# Substitutions in a minibinder for a TetR family regulator

The target is a TetR family transcriptional regulator from Pseudonocardia ammonioxydans.

Target sequence: MARKKSLDQGPVLRGQILARASELFYERGYAATSIRDIADAVEISSSTMYHHFTNKQEVLRSIVVGFMVDFNAATLPVLADGDRTVTDRLDEVIRIHIEMSDDRRPELLVGNPIRYALSVDEQEEGIALQARYHDAVLALVEEGRATGELDVRDAGIATMALLDMLNGIREWYAPDGRLDREEVVQDYIALARNLLRARDTAGTESTAATAAAR

Starting binder: MSISVYVEAARHFFGNAEGAAQFLLAAARKVKESGDESKREIARKLAEYLEWRYGRNPDFREVLELAEELLA

In silico complex, binder last:
């Protein structure tokens, strides 16, 4: 039975615990971080911490699987939305990818986030979630190639290149506050469209006229 | 779902090829220890990718050879 006086605070506290745990795991390493260290960092009692999570393994799984479930919930409906052009869906998915990579950066960066502490079955669960996203992106690229909206010789290779580019953002994008996130989003959209040689309505009508403008 | 999609997902899930290689060994050990056929197909797909891409790298060659023995 949920306690009435803490109904709105429970999910918020759980989210704070996971965010702070992600930072500690990233900064100190998983093995070096105790469940009590997490409780101290959030400024709650160990008893309160154990009401949310039984052990450190449960915290790590919640971080990794939770992020990936949320990521797929945001991206997969967009990728599958047949009422939108391929390039519209591509642009929005790139935005979501970058925005979630920034907004949930500690969860993303929990160093190869599940490999050491997750069971093989938990690792397989995470890989399957990742594969659903990759497969949906491949399907989008295949659709674009079939319609002529994209000009790629091999959808598999093009998808690999695109996803390497997007998943690689965590290796160089630093939250130092000097980069305008919207500019990064727009730059990545432009790069992805160039990579896939997108031929949407802007690309089909006006190339010669644009060149004449100097 | 194609083999290349699943294998690339594994590489990206771990953030590097080393993580994918460690998953390969863990999956192969599960096949040997428990006969888990779901892990066999996954492990084979991943081994084929890592062999194709990293088979000339001595560090990965040892991993691939051990995985092959475990999956035999």
């Amino acid at each position: 039975m949920a306690r009435k006086k803490s109904l709105d605070q429970g999910p918020v506290l759980r989210g704070q615990i996971l965010a702070r745990a992600s930072e500690l795991f990233y900064e100190r390493g998983y093995a070096a971080t105790s469940i009590r260290d997490i409780a101290d960092a959030v400024e709650i009692s160990s008893s309160t911490m154990y009401h949310h999570f039984t052990n450190k393994q449960e915290v790590l799984r919640s971080i990794v699987v939770g992020f990936m479930v949320d990521f797929n919930a945001a991206t997969l409906p967009v990728l599958a939305d047949g009422d939108r052009t391929v390039t519209d869906r591509l642009d929005e998915v790139i935005r979501i990818h970058i925005e979630m990579s920034d907004d949930r950066r500690p969860e993303l960066l929990v160093g190869n986030p599940i490999r050491y502490a997750l069971s093989v079955d938990e690792q397989e669960e995470g890989i399957a979630l990742q594969a659903r996203y990759h497969d949906a992106v491949l399907a989008l690229v295949e659709e674009g190639r079939a319609t002529g909206e994209l000009d790629v010789r091999d959808a598999g290779i093009a998808t690999m290149a695109l996803l390497d580019m997007l998943n690689g953002i965590r290796e160089w994008y630093a939250p130092d506050g000097r980069l305008d996130r919207e500019e990064v989003v727009q730059d990545y959209i432009a790069l992805a469209r160039n990579l896939l040689r997108a031929r949407d309505t802007a690309g089909t009508e006006s190339t010669a006229a644009t060149a004449a403008a100097r | 779902m194609s083999i290349s999609v699943y294998v690339e997902a594994a590489r990206h899930f771990f953030g590097n090829a080393e993580g994918a290689a460690q998953f390969l060994l863990a999956a192969a050990r599960k096949v040997k220890e428990s006969g888990d056929e779901s892990k066999r197909e996954i492990a084979r797909k991943l081994a084929e990718y890592l062999e194709w891409r990293y088979g000339r790298n001595p560090d990965f060659r040892e991993v691939l050879e051990l995985a092959e023995e475990l999956l035999a």

All structures and binding outcomes here are computed predictions, not measurements.

## Round 1: G19W

Does G19W affect how the binder binds the target?

Prediction: It seems to, as binding weakens greatly. Binder G19, in helix 2, has no lasting target contact, and with tryptophan the complex cannot be modelled reliably. The large ring may crowd the target near Y116. The starting design remains the parent, the best design so far.

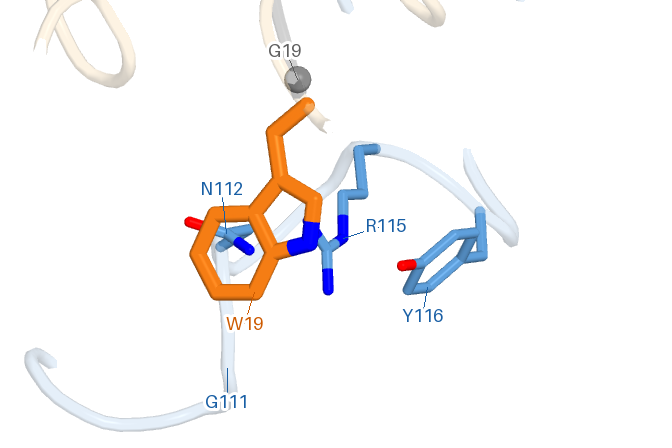
G19W overlaid on the parent's pose near target N112, R115 and Y116, with the old side chain gray, the new one orange and target residues blue. These views use one predicted model apiece and draw its polar contacts as dashes; a bond that most other predictions lack is treated as absent in the text.

## Round 2: Q22R+E51L

Does Q22R+E51L make the binder less effective?

Prediction: No, far more effective. Neither binder position, in helices 2 and 3 respectively, holds a target contact before or after. Binder Y6 gains a contact with target A131, but that hardly explains so large a change. The pair becomes part of the parent, with neither substitution credited alone.

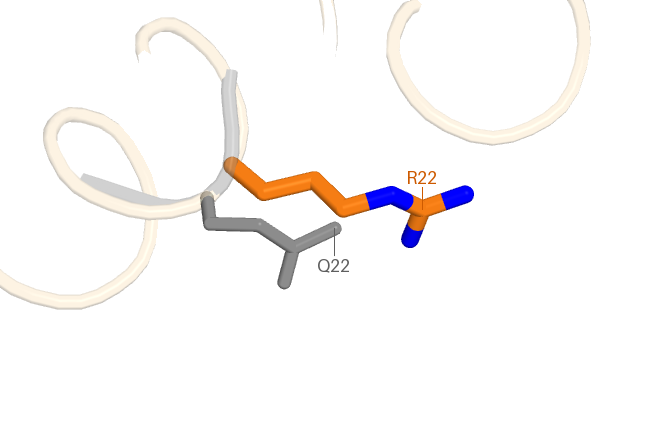
Q22R, with the old binder overlaid on the new pose and no target residue near enough to draw.

## Round 3: R11I+F13I

Does R11I+F13I leave binding unchanged?

Prediction: No, binding drops sharply. In helix 1, binder R11 forms a salt bridge with target D164, while F13 nestles among target V64, M68, R115, Q123, G126 and I127. The variant has no trustworthy pose. Isoleucine offers neither a charge nor a broad ring, so either loss could matter. The parent stands.

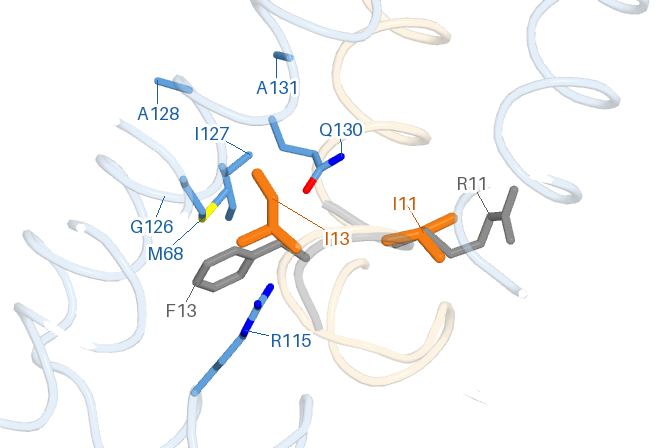
R11I+F13I overlaid on the parent's pose, with target M68, R115, I127 and Q130.

## Round 4: M1L+E8A+F13Q

Suppose M1L+E8A+F13Q were introduced. What would happen to binding?

Prediction: It would probably weaken greatly. The binder's terminal M1 lies against target A131, R132 and D135, and its E8 against target M160. No dependable placement emerges for the variant. Putting polar glutamine into the largely hydrophobic F13 pocket is a plausible cause, though not an isolated one. All three are discarded.

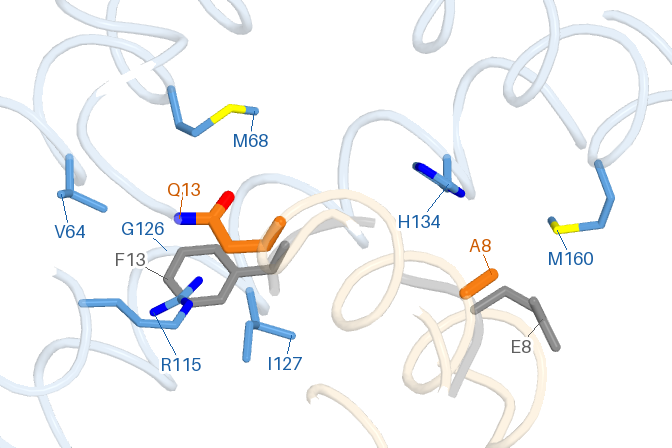
E8A and F13Q, with target V64, M68, I127 and M160.

## Round 5: G15A

Does G15A have any effect on binding?

Prediction: Apparently so, for binding is much weaker. Binder G15, in the loop after helix 1, grazes target N112, whereas alanine brushes target R170 and E171. Binder H12 also loses contact with target Q130. The turn may need a backbone shape that glycine adopts more easily. Glycine stays.

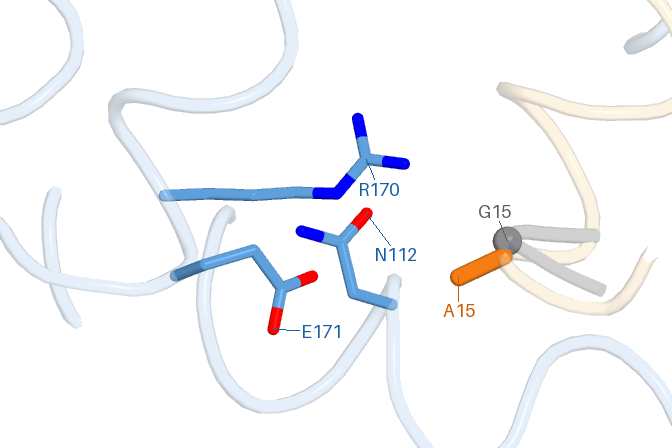
G15A, with target N112, R170 and E171.

## Round 6: A67L

Does A67L render the binder less effective?

Prediction: No, more effective. Binder position 67, in helix 4, has no regular target contact with either side chain. Elsewhere, binder F14, R22 and A26 gain contacts with target R115, Y116 and V120 respectively, while Y6 leaves target A131 and F14 leaves target I127. Leucine may act indirectly by adjusting how the binder's helices fit together. A67L joins the parent.

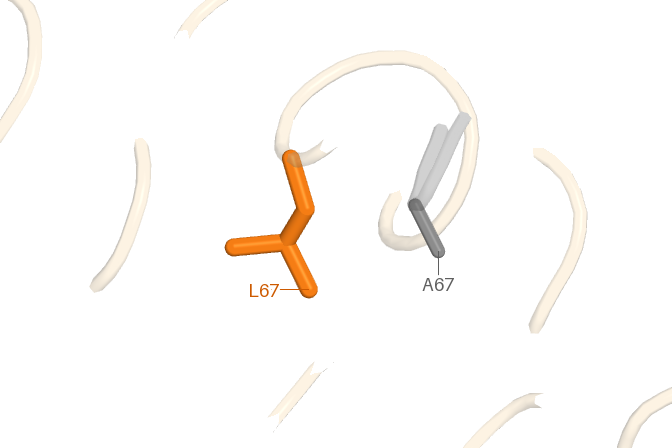
A67L, with no target residue close enough to show.

## Round 7: E8L+F14T+G19Y

Is binding unchanged by E8L+F14T+G19Y?

Prediction: No, it falls steeply. In the parent, E8 skims target H134 and M160, F14 rests on target R115, Y116 and Q123, and the G19 backbone hydrogen-bonds to target Y116. The variant's position is uncertain. Tyrosine may crowd the target as tryptophan seemed to in round 1, but losing the F14 ring could also contribute. None is kept.

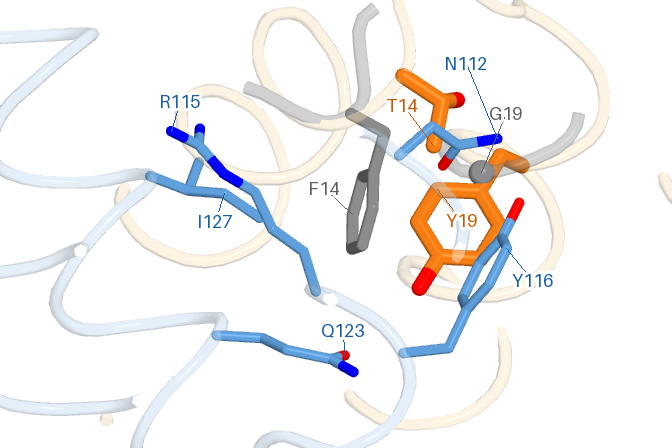
F14T and G19Y overlaid on the parent's pose, with target R115, Y116 and Q123.

## Round 8: K30R

What would happen to binding if K30R were introduced?

Prediction: It would probably weaken. Binder K30, in helix 2, forms a salt bridge with target D121. Arginine keeps the charge but pairs with target E124, and binder A26 loses its contact with target V120. The switch of partner may accompany a poorer fit of this helix. The parent keeps lysine.

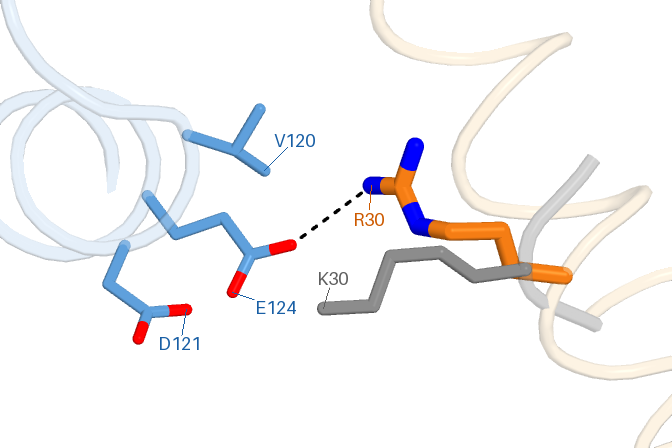
K30R, with target V120, D121 and E124.

## Round 9: Y6S+F13W

Does Y6S+F13W affect how the binder binds?

Prediction: It seems to, and binding weakens severely. Binder Y6 leans on target I127, which also lines the F13 pocket. The variant cannot be placed with confidence. Serine gives up most of tyrosine's surface, and tryptophan may be too large for the pocket, but their effects cannot be separated. The parent is retained.

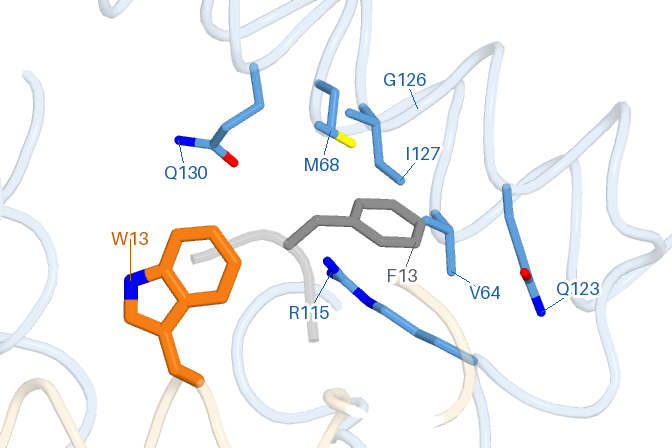
F13W overlaid on the parent's pose, with target V64, M68, G126 and I127.

## Round 10: A10K

Does A10K make the binder less effective?

Prediction: Yes, far less effective. Binder A10, in helix 1, sits against target I127, and lysine leaves the model without a credible pose. A long, charged side chain probably fits poorly where a methyl group meets a hydrophobic surface. Alanine stays.

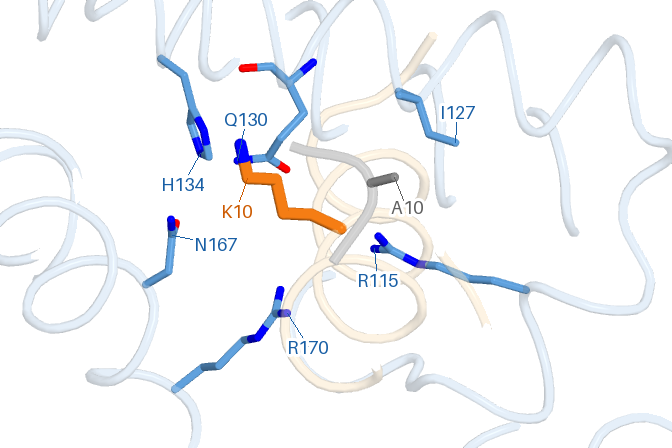
A10K overlaid on the parent's pose, with target R115, I127, Q130 and H134.

## Round 11: K45E

Does K45E leave binding unchanged?

Prediction: Yes, essentially unchanged. Neither lysine nor glutamate at this position in binder helix 3 engages the target, which probably explains why reversing the charge matters so little. The substitution is not carried forward.

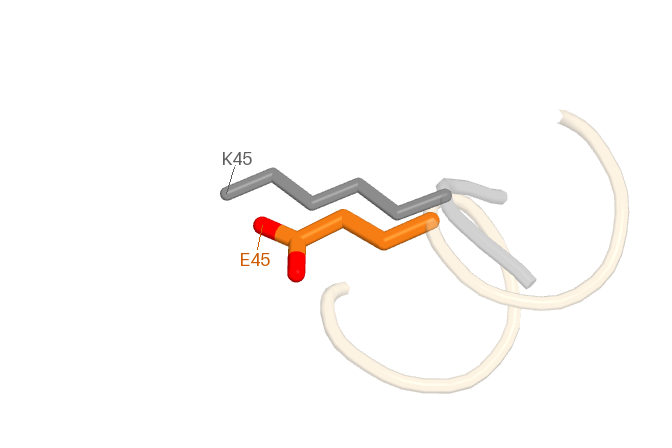
K45E, with no target residue within drawing range.

## Round 12: H12P

Suppose H12P were introduced. How would binding respond?

Prediction: It would probably weaken greatly. Binder H12, in helix 1, fits against target Q130, H134 and L163 and hydrogen-bonds to target D164 and N167, while its backbone bonds to target R170. With proline, no reliable complex is found. Proline lacks histidine's polar ring and may also distort the helix. Histidine stays.

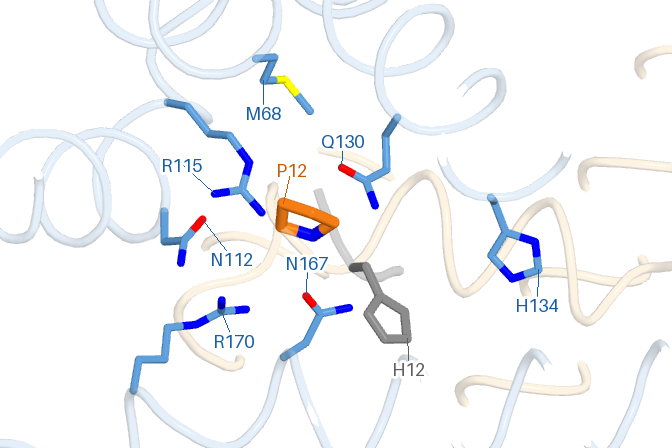
H12P, with target Q130, H134, N167 and R170.

## Round 13: H12D+F23L

Does H12D+F23L affect binding?

Prediction: It appears to, with binding much reduced. Binder D12 hydrogen-bonds to target H134 and N167 but loses histidine's contacts with target L163, D164 and R170. Its negative charge may be unwelcome near D164. In binder helix 2, F23 covers target V120, Q123, E124 and I127, whereas leucine only grazes Q123 and I127. Binder A26 also leaves target V120. Either substitution could be responsible, and both are dropped.

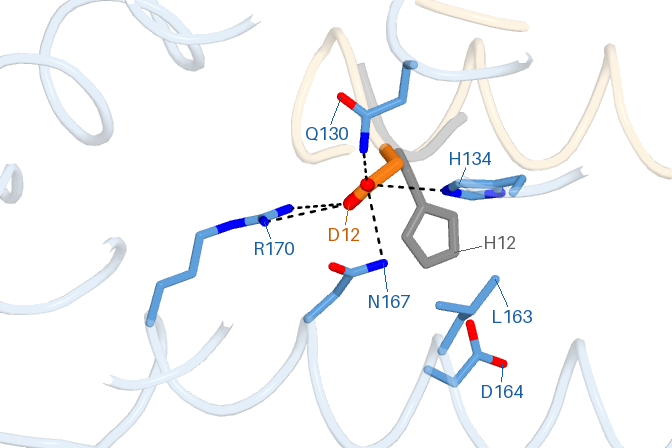
H12D, with target H134, L163, D164 and N167.

## Round 14: A27I+K30R+A47R

Does A27I+K30R+A47R render the binder less effective?

Prediction: No, more effective. In binder helix 2, I27 lightly touches target V120 and E124, where alanine had no lasting contact. Binder R30 keeps the salt bridge to target D121, unlike in round 8, so arginine's effect seems to depend on its surroundings. Binder position 47, in helix 3, stays out of contact, and the H12 backbone loses its bond to target R170. No single substitution can be credited, and all three enter the parent.

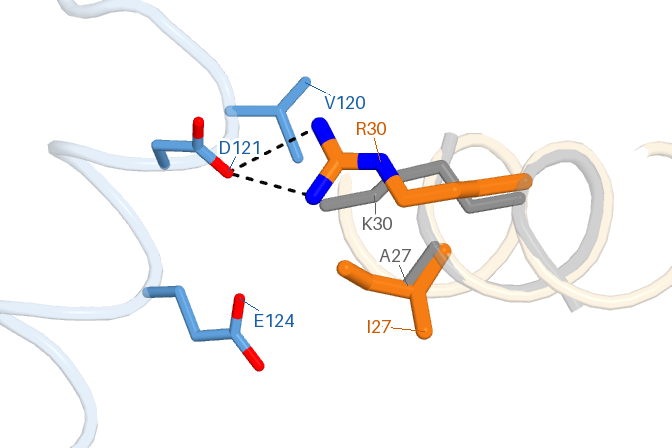
A27I and K30R, with target V120, D121 and E124.

## Round 15: R11Y+I27K+A43L

Does binding stay the same with R11Y+I27K+A43L?

Prediction: No, it goes down. Binder Y11 gives up arginine's salt bridge to target D164, while K27 forms a new one with target E124. Binder position 43, in helix 3, contacts the target in neither form. Binder H12 regains its backbone bond to target R170 but loses contact with target Q130 and L163. The new charge pair may not offset the losses around helix 1. The parent stands.

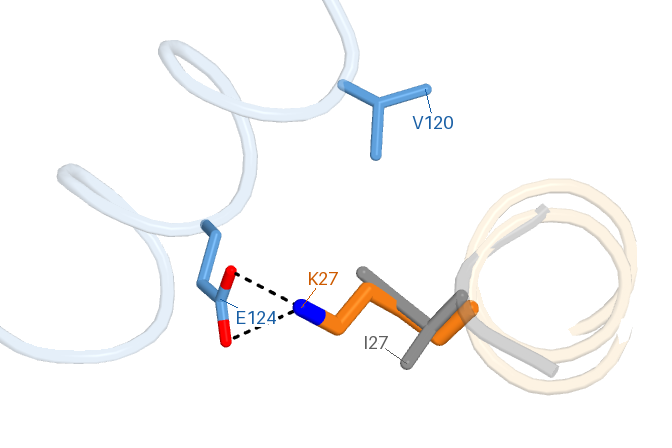
I27K, with target V120 and E124.

## Round 16: I27T

Suppose I27T were introduced. What would become of binding?

Prediction: It would probably weaken greatly. Binder I27 makes only glancing contact with target V120 and E124, yet the threonine variant has no convincing pose. The contacts do not explain this, since alanine and lysine both allow a modelled complex in other backgrounds. Threonine's low helix propensity may play a part. Isoleucine stays.

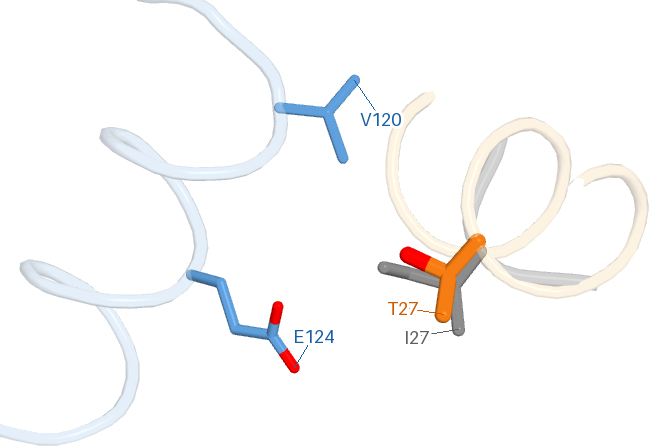
I27T overlaid on the parent's pose, with target V120 and E124.

## Round 17: A9F+F14L+F23M

Does A9F+F14L+F23M affect how the binder binds?

Prediction: It seems to, as binding weakens sharply. Binder A9 lies against target Q130 and A131, whereas F9 meets A131 and H134 and bonds to Q130 through the backbone. Binder L14 keeps phenylalanine's partners, but M23 loses target V120 and E124. Although binder I27 settles onto E124, binder V5, E8 and A10 lose target A131, M160 and I127 respectively. The bulk at position 9 may displace helix 1, though it is not tested alone. None is adopted.

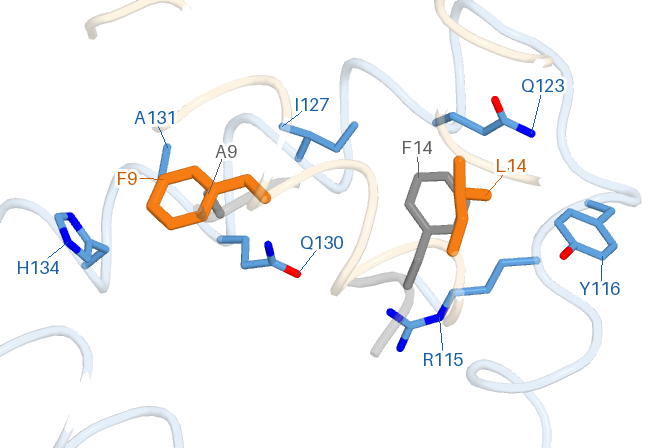
A9F and F14L, with target R115, Y116, Q130, A131 and H134.

## Round 18: E8D+F13S

Does E8D+F13S make the binder less effective?

Prediction: Yes, far less effective. Binder D8 loses glutamate's contact with target M160 and lies near the like charge of target D164. Binder S13 keeps its hold on target R115 and hydrogen-bonds to target Q130, but abandons the rest of the pocket, including V64, M68, L118 and I127. Binder H12 also loses target Q130 and L163. An emptied pocket and charge repulsion could both contribute. The parent is unchanged.

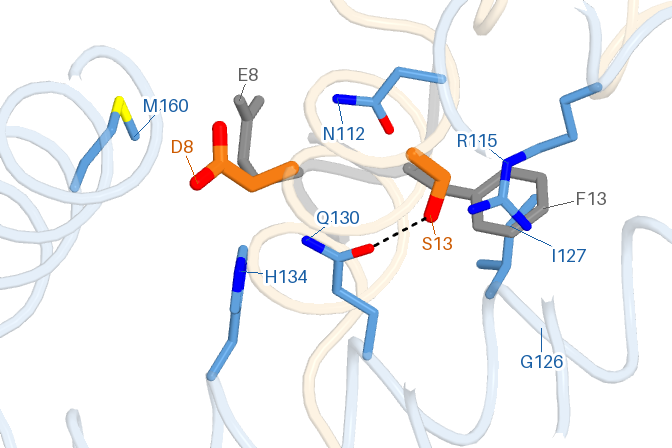
E8D+F13S, with target R115, I127, Q130 and M160.

## The final design

The best design comes from round 14 and carries Q22R+A27I+K30R+A47R+E51L+A67L. It is predicted to bind far better than the starting design, with a confidently modelled interface.

Final binder: MSISVYVEAARHFFGNAEGAARFLLAIARRVKESGDESKREIARKLREYLLWRYGRNPDFREVLELLEELLA

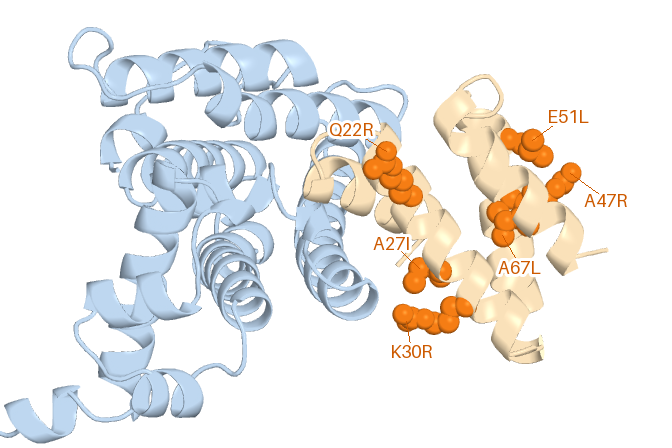
The whole final complex, with the target pale blue, the binder pale orange and side chains that differ from the start as orange spheres.

## What this target wants

The predictions favor a binder whose first helix carries most of the interface. Binder F13 fills the pocket around target V64, M68, L118 and I127, and every variant replacing it fares far worse, though always alongside other substitutions. Binder H12 supplies a polar ring that lies against target H134 and L163 and hydrogen-bonds to D164, with which binder R11 forms a salt bridge. The aromatic binder residues Y6, F14 and F23 cover the target's surface from R115 to I127, and binder N16 hydrogen-bonds to target Y116.

The models also favor small residues at close quarters: alanine at binder position 10, probably also at 9, and glycine at 15 and 19. On helix 2, they favor isoleucine at 27 and a positive side chain at 30 that pairs with target D121. Some predicted gains come from positions without direct contact, most clearly leucine at binder position 67.

The predictions argue against lysine at binder position 10, proline at 12, alanine at 15, large rings at 19 and threonine at 27. More tentatively, they advise against shrinking the aromatic side chains or moving negative charge toward target D164.